The binder covered a patch of the target built mostly from loops, with a few helix residues at one edge. Much of it was glycine, small side chains and exposed backbone, broken up by greasy spots and one prominent arginine. The target was an acetyltransferase from Bacillota, and the sequence used may be a single domain of it. The binder was a 70-residue minibinder with three helices. Every structure and every binding outcome on this page came out of a prediction model; nothing here was measured.

Target sequence: MTDLIIIGAGGHSKVVQDIVAANTDLDLYAIVDDAFDETNEADGIIHANTSLLDSLNIERYKFCIAIGNNVVRKNLFDRFNMPIERYVKLVHPSAIISKFAKIGYGTVVMPNAVINADTIIGNHCIVNTNAVVEHDNNLDDYVHVSPSATLSGVVSVGEGTHIGSGAVVIPLKSIGSWTTIGAGAVVVNDISGNVTVVGVPAREILTKGDEVNE

Starting design: SANLPLEELEPADAALETVAFRIGQELNARGEDATLSEAEFEQIARDVLAERGIDDELFVEYIMEQLRGN

Backbone model:
């Protein structure tokens, strides 16, 4: 049994808690959130401010940042400054993961997700409910593949990019860092970093500087 | 980034996802070369937020910042 501390108490955290409950090797020790002003215990689980982390022997625990927002998840990892290996890879038992795939620390794989052969997924990613990451994908750190999104074969995705719910990326496409793919979009071209694309086919809605003039 | 408290980010991100979808629908309906103005993006954001009972300018500011890709 590994004692686990979940960082974050929002809606995403509720789903992460269900993954913990579905794993017999994990015991939920605490949920910490900046919104908690007082320490309380309910059903053997501590609810405390994130300052609790300063008083722990971190070597006795594993951690998971259960925050859906990619920027916030990255900022919390940087703020807490704990070694990456303290962060658990959480996988729901119903997920199907090829033995030839590699998944980084702190990454969460939700129910019914599929991760196929020779795919590499970085640290602190979210592969959300029923998402599909096909063969030979390369996902950098802090990528979020939202519920029912599909990345086809040989897709690369840069750090911090969010693939929206139900979006589809066709094979052999490269998506840059810190990009947003809108819900239900179909990506048929390579996409730059730091943009938002929407629609079918997906296209860029704004570019830097254009919004000032309209 | 916008000055939303952390506890408001989940509802704001959920609203953003709907906003992005509606922008995509509108562009598809207008045709291949169509564009929307930033004022039209903002109106879509306000409509989505209103449907969710949110009347807070910080949410609008956050959504518009995210759509710009910053």
């Amino acid at each position: 049994m590994t004692d686990l501390i979940i960082i974050g108490a929002g809606g995403h955290s509720k789903v992460v808690q269900d993954i913990v409950a579905a794993n017999t090797d994990l015991d939920l020790y605490a949920i910490v959130d900046d919104a908690f002003d007082e320490t309380n215990e309910a059903d053997g689980i501590i609810h405390a401010n994130t300052s609790l982390l300063d008083s722990l022997n971190i070597e006795r625990y594993k951690f998971c940042i259960a925050i859906g927002n990619n920027v916030v998840r990255k900022n919390l990892f940087d703020r807490f400054n704990m070694p990456i290996e303290r962060y658990v890879k959480l996988v729901h038992p119903s997920a199907i993961i090829s033995k030839f795939a590699k998944i980084g620390y702190g990454t969460v794989v939700m129910p019914n997700a599929v991760i196929n052969a020779d795919t590499i997924i970085g640290n602190h990613c979210i592969v959300n409910t029923n998402a599909v990451v096909e063969h030979d994908n390369n996902l950098d750190d802090y990528v979020h593949v939202s519920p029912s999104a599909t990345l086809s074969g040989v897709v690369s995705v840069g750090e911090g990019t969010h693939i929206g719910s139900g979006a589809v990326v066709i094979p052999l496409k490269s998506i840059g860092s810190w990009t947003t793919i809108g819900a239900g979009a179909v990506v048929v071209n390579d996409i730059s970093g730091n943009v938002t694309v929407v629609g079918v086919p997906a296209r860029e809605i704004l570019t830097k500087g254009d919004e000032v003039n309209e | 980034s916008a000055n939303l408290p952390l506890e408001e980010l989940e509802p704001a991100d959920a609203a953003l996802e709907t906003v992005a979808f509606r922008i995509g629908q509108e562009l598809n309906a207008r045709g291949e070369d169509a564009t929307l103005s930033e004022a039209e993006f903002e109106q879509i954001a306000r409509d989505v937020l209103a449907e969710r009972g949110i009347d807070d300018e910080l949410f609008v500011e956050y959504i518009m910042e995210q759509l710009r890709g910053n």

Helix 1 of the binder did most of the work. Near its start, L6 lay against target V72, the E10 side chain hydrogen-bonded to the backbone of target G11 and H12, and D13 hydrogen-bonded to target N69. Midway along, E17 bonded to target S165 and F21 sat on target A183. Further on, I23 rested on target I205, and the backbones of L27, G31, E32 and A34 hydrogen-bonded to target R203. F41 on helix 2 covered target I205 and L206. On helix 3, Y62 bonded to target N69, while L67 touched target I205 and, like Q66, made a backbone hydrogen bond to target T196.

## Candidate 1: E17->D

Computationally, the binder carrying E17->D bound unfavorably compared with the working design, which stayed as it was. E17 sits midway along helix 1, where its side chain had hydrogen-bonded to target S165, both side chain and backbone, and rested on target A183. D17 kept only faint contact with target H162 and A183. Aspartate has the same charge but is one carbon shorter, so the likely reason is reach.

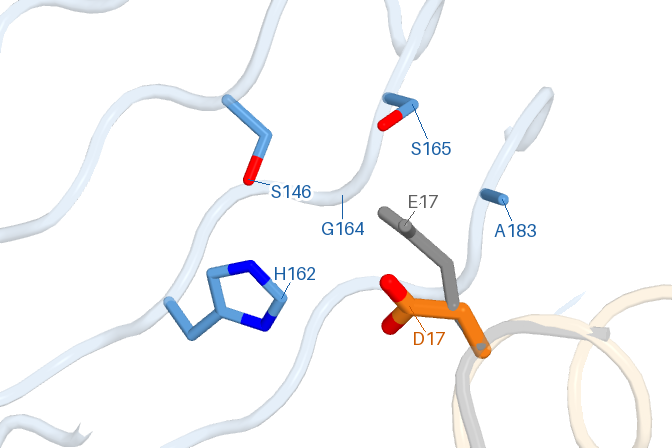
Close-up of E17->D, with the old side chain in gray, the new one in orange and target residues S146, H162, G164, S165 and A183 in blue. In every panel, a dashed line is a polar contact in that particular model; some don't hold up in repeat predictions, and the text doesn't count them.

## Candidate 2: E10->Y, G24->Q, E32->Y

Predicted effect on affinity of E10->Y, G24->Q and E32->Y together: strongly detrimental. The working design was kept. E10 had bonded through its side chain to the backbone of target G11 and H12, G24 had grazed target V198 and G199, and E32 had held target R203 through its own backbone. The model found no reliable placement for the new binder, so there were no new contacts to read. Tyrosine cannot supply the negative charge that E10 offered, which may have mattered, but the three swaps cannot be separated.

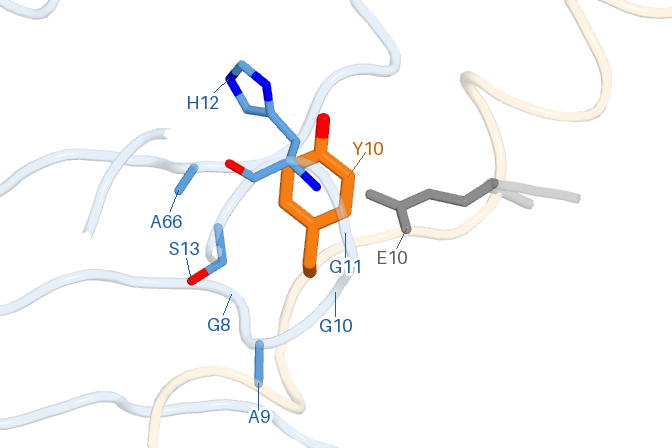
E10->Y laid onto the earlier design's pose, beside target residues G8, A9, G10, G11, H12, S13 and A66.

## Candidate 3: D13->V, G24->T, E32->Y

Probably, D13->V, G24->T and E32->Y left the binder holding the target much less tightly, and the swaps were dropped. D13, on helix 1, had hydrogen-bonded to target N69. Valine has no polar group with which to replace that bond, a plausible part of the loss. G24 and E32 changed at the same time, though, and without a dependable predicted pose the blame could not be divided.

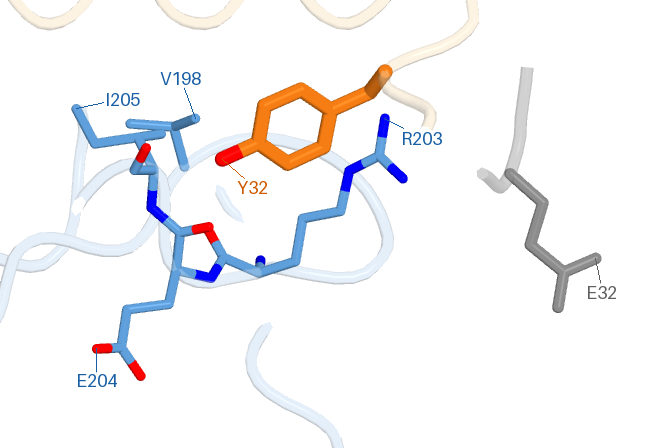
E32->Y laid onto the earlier design's pose, beside target residues V198, R203, E204 and I205.

## Candidate 4: L67->Y

Computed for L67->Y: much weaker binding to the target. The working design did not change. L67, on helix 3, had set its greasy side chain against target I205 while its backbone bonded to target T196. This was a lone swap, so the predicted drop belonged to it. Tyrosine is bulkier and carries a polar hydroxyl, and perhaps it did not fit the space leucine had filled. The model offered no trustworthy pose to confirm that.

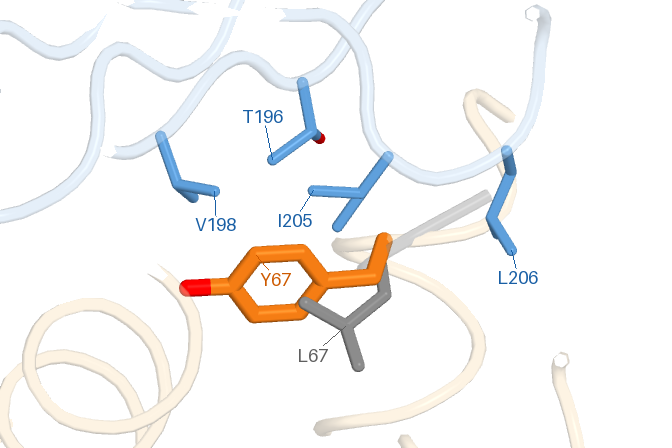
Close-up of L67->Y with target residues T196, V198, I205 and L206.

## Candidate 5: D13->P, E32->Q, F41->N

The D13->P, E32->Q and F41->N substitutions, taken together, greatly reduced predicted affinity for the target, and the working design stood. D13 had bonded to target N69, E32 had used its backbone on target R203, and F41, on helix 2, had covered target I205 and L206. Proline tends to disrupt a helix when placed inside one, and helix 1 carried most of the interface, so that swap is a reasonable suspect. It was not tested alone, and no firm pose was predicted.

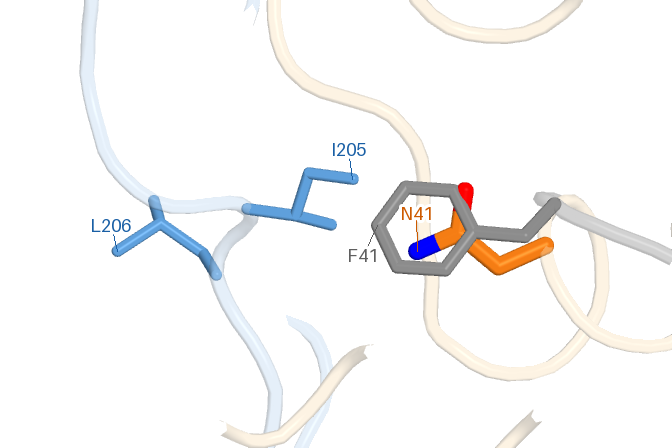
Close-up of F41->N with target residues I205 and L206.

## Candidate 6: A34->R, F41->W, Y62->S

By computation, the binder carrying A34->R, F41->W and Y62->S bound far less favorably than the working design, which remained in place. A34 had bonded to target R203 through its backbone, F41 had lain over target I205 and L206, and Y62 had reached target N69 with a hydrogen bond. Serine is much shorter than tyrosine and probably could not span the same gap. How much that contributed is unknown, since the other two swaps came with it and the predicted placement was unreliable.

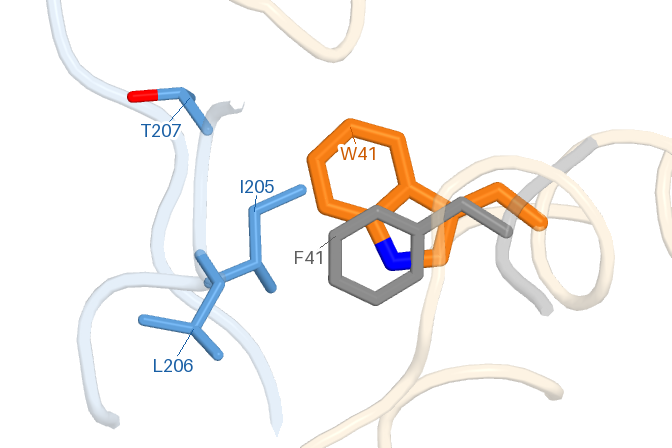
Close-up of F41->W with target residues I205, L206 and T207.

## Candidate 7: G24->A, E32->K, L67->Y

Expected effect on affinity of G24->A, E32->K and L67->Y: detrimental, and by a wide margin. The working design carried on unchanged. G24 had only skimmed target V198 and G199, E32 had bonded to target R203 through its backbone, and L67 had touched target I205 and T196. L67->Y had fared about as badly alone, so it may be enough to account for this result. The other two swaps could not be judged, again for want of a dependable pose.

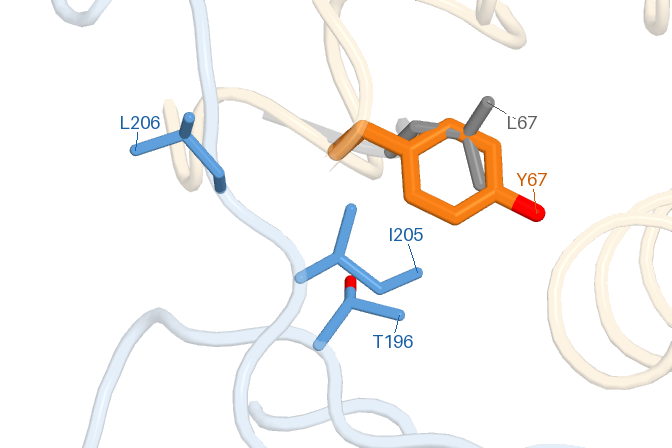
Close-up of L67->Y with target residues T196, I205 and L206.

## Candidate 8: A20->L

Probably, A20->L left the binder holding the target more tightly, and it became the new working design. A20, on the target-facing side of helix 1, had made only light contact with target G182 and V198. L20 settled against target G182, T196 and V198. The larger greasy side chain likely filled space that alanine had left open. The gain came despite losses elsewhere: L6 no longer rested on target V72, and the backbone bonds from Q66 and L67 to target T196 were gone.

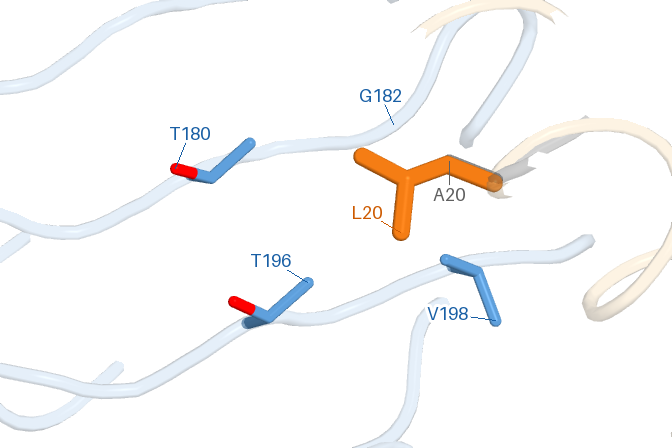
Close-up of A20->L with target residues T180, G182, T196 and V198.

## Candidate 9: L20->M

Computed for L20->M: much weaker binding to the target. L20 was retained. The contacts do not explain this. M20 still lay against target G182, T196 and V198, added target T180, and L6 was back on target V72. Methionine is also greasy, but longer and more flexible than leucine, so a less settled fit is possible, though nothing in the predicted contacts shows it.

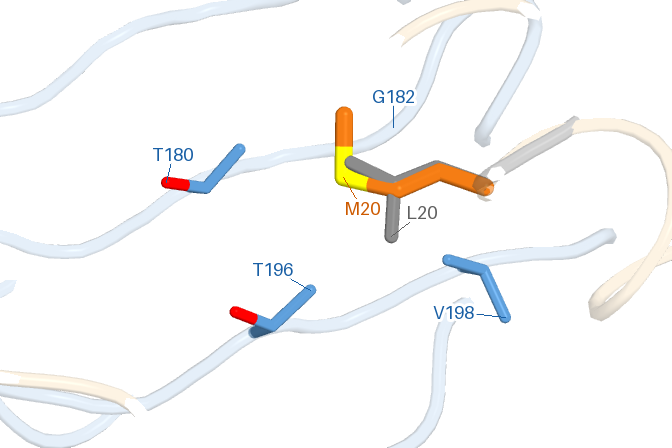
Close-up of L20->M with target residues T180, G182, T196 and V198.

## Candidate 10: D13->S

The D13->S substitution sharply reduced predicted affinity for the target, so the working design kept D13. The aspartate had hydrogen-bonded to target N69, and S13 held no lasting contact with the target at all. Serine is shorter and uncharged, which probably left it unable to make the bond. L6 regained its place against target V72, but that did not make up the difference.

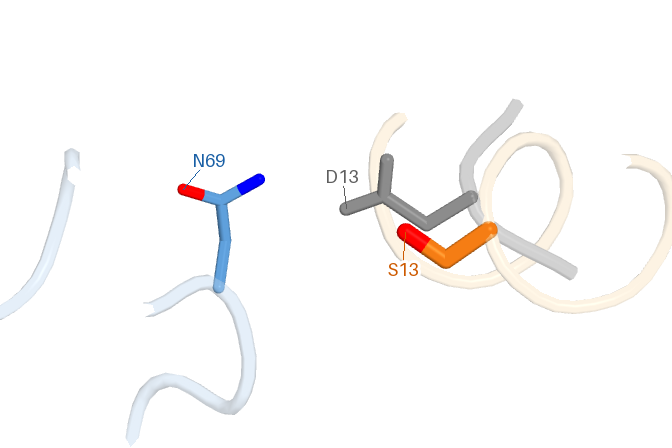
Close-up of D13->S with target residue N69.

## Candidate 11: L9->F, E17->D, R68->H

In the model, the binder carrying L9->F, E17->D and R68->H bound unfavorably compared with the working design, which was left alone. F9 covered target N69 and V72 just as L9 had, and H68 lay against target L206, where R68 had only brushed it. L6 gained target D34, and Q66 a backbone bond to target T196. The clear loss was at position 17, where the hydrogen bonds to target S165 disappeared. The shorter aspartate is the likeliest cause, in line with its earlier result alone, but the bundle does not prove it.

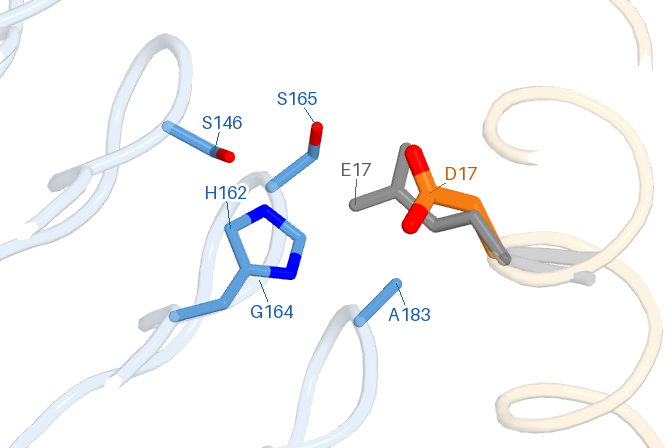
Close-up of E17->D with target residues S146, H162, G164, S165 and A183.

## Candidate 12: L9->Q

Predicted effect on affinity of L9->Q: detrimental, and severely so. The working design held. L9, near the start of helix 1, had lain against target N69 and V72, and Q9 only grazed both. Glutamine is polar and probably a poor partner for the greasy side chain of V72.

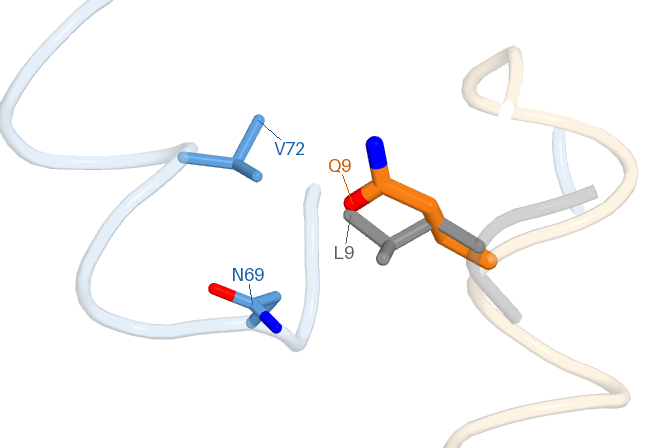
Close-up of L9->Q with target residues N69 and V72.

## Candidate 13: E7->R, N28->D, L36->M

Probably, E7->R, N28->D and L36->M together left the binder holding the target more tightly, and all three were carried forward. N28, near the end of helix 1, had lightly touched target G199, V200 and R203. D28 rested on target G199, hydrogen-bonded to the backbone of target V200 and formed a salt bridge with target R203. Opposite charges make that pairing a sensible explanation. R7 and M36 made no steady contact with the target, while L6 returned to target V72. The credit still cannot be assigned to N28->D alone.

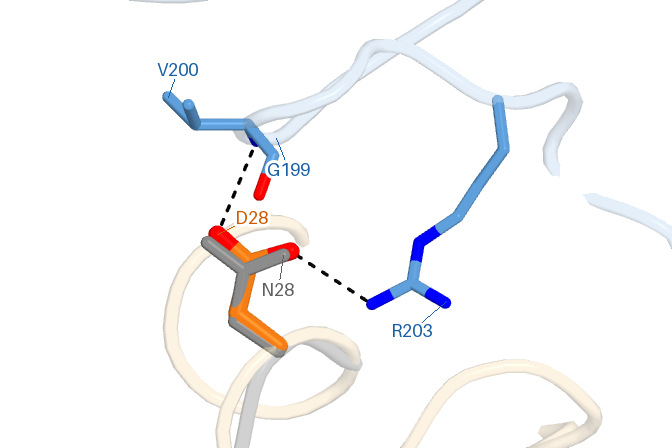
Close-up of N28->D with target residues G199, V200 and R203.

## Candidate 14: L6->H, L27->K, F41->H

Computed for L6->H, L27->K and F41->H: weaker binding to the target. None was adopted. H6 still covered target V72, and K27 gained a backbone hydrogen bond to target R203 and lay against it. F41, however, had rested firmly on target I205, and H41 made only slight contact with I205, L206 and T207. T35 also came away from target L206. Histidine is more polar than phenylalanine, which may suit this greasy spot poorly, though the swaps were not separated.

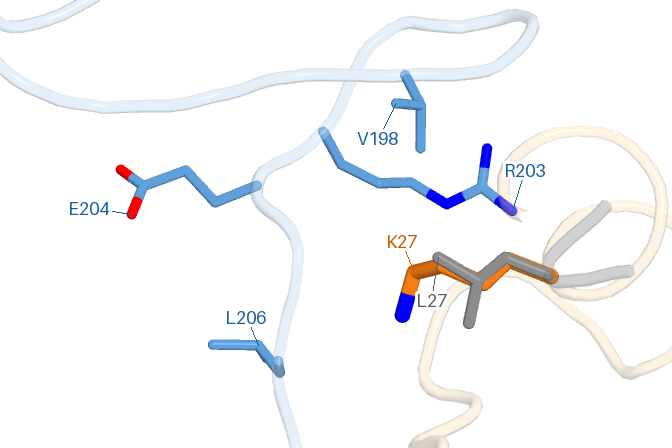
Close-up of L27->K with target residues V198, R203, E204 and L206.

## Candidate 15: E17->D, S37->T, F41->L

The E17->D, S37->T and F41->L substitutions, as a set, reduced predicted affinity for the target, and the working design was unchanged. L41 still sat on target I205, T37 touched nothing steadily, just like S37, and M36 gained a backbone-to-backbone bond with target L206. Against that, D17 lost the hydrogen bonds to target S165, probably through its shorter reach, and E32 lost its backbone bond to target R203. Either loss could have contributed.

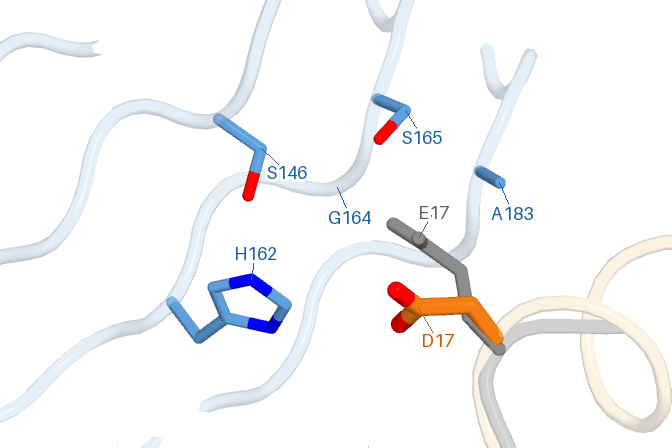
Close-up of E17->D with target residues S146, H162, G164, S165 and A183.

## Candidate 16: F21->L, S37->Q, L67->E

As modelled, the binder carrying F21->L, S37->Q and L67->E bound less favorably than the working design, which was retained. L21 kept to target A183, Q37 found target V212, and R7 lay against target A35. M36 also bonded to the backbone of target L206. On the losing side, E32 let go of target R203, and E67 exchanged a light touch on target I205 for one on T207. A charged side chain is a doubtful neighbor for I205, but the contacts do not settle which swap did the harm.

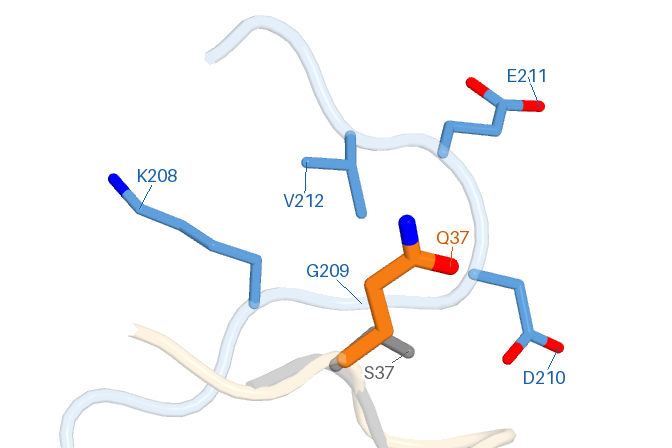
Close-up of S37->Q with target residues K208, G209, D210, E211 and V212.

## Where the design ended

The best design overall was the one from candidate 13, carrying A20->L, E7->R, N28->D and L36->M. It was predicted to bind far better than the starting design, with a confident modelled interface.

Final design: SANLPLRELEPADAALETVLFRIGQELDARGEDATMSEAEFEQIARDVLAERGIDDELFVEYIMEQLRGN

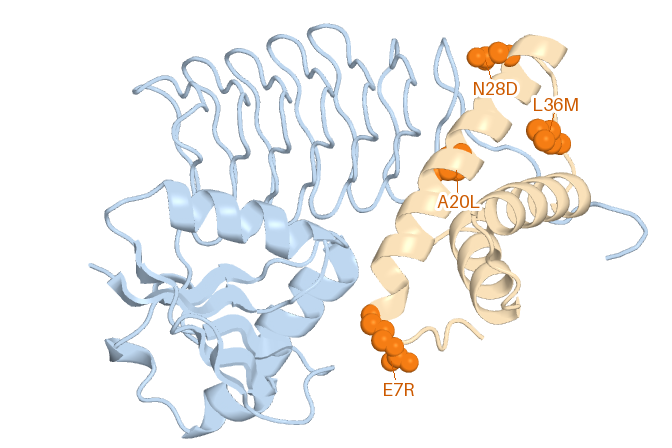
The whole final complex, with the target in pale blue, the binder in pale orange and the side chains that differ from the start as orange spheres.

## What this target wants from a binder

The predictions favor a long helix whose side chains alternate between acidic and greasy. D13 should stay aspartate to reach target N69: serine alone cost a great deal, and valine and proline appeared only in sets that failed badly. E17 should stay glutamate for target S165, since aspartate did worse alone and in both sets that included it. E10 looked useful for the exposed backbone of target G11 and H12, but was changed only once, in company. Aspartate at 28 is a promising partner for target R203, though its benefit was never isolated.

Greasy side chains suit the spaces between. Position 20 favored leucine over both alanine and methionine, so shape seems to matter there as well as greasiness. Position 9 wants a greasy residue by target V72, and glutamine is best avoided. Leucine at 67 was much preferred to tyrosine. F41, over target I205, is safest left alone: every set that changed it did worse, although leucine there kept the contact. E32 holds target R203 through its backbone, and every set that replaced it did much worse, but no single swap showed why.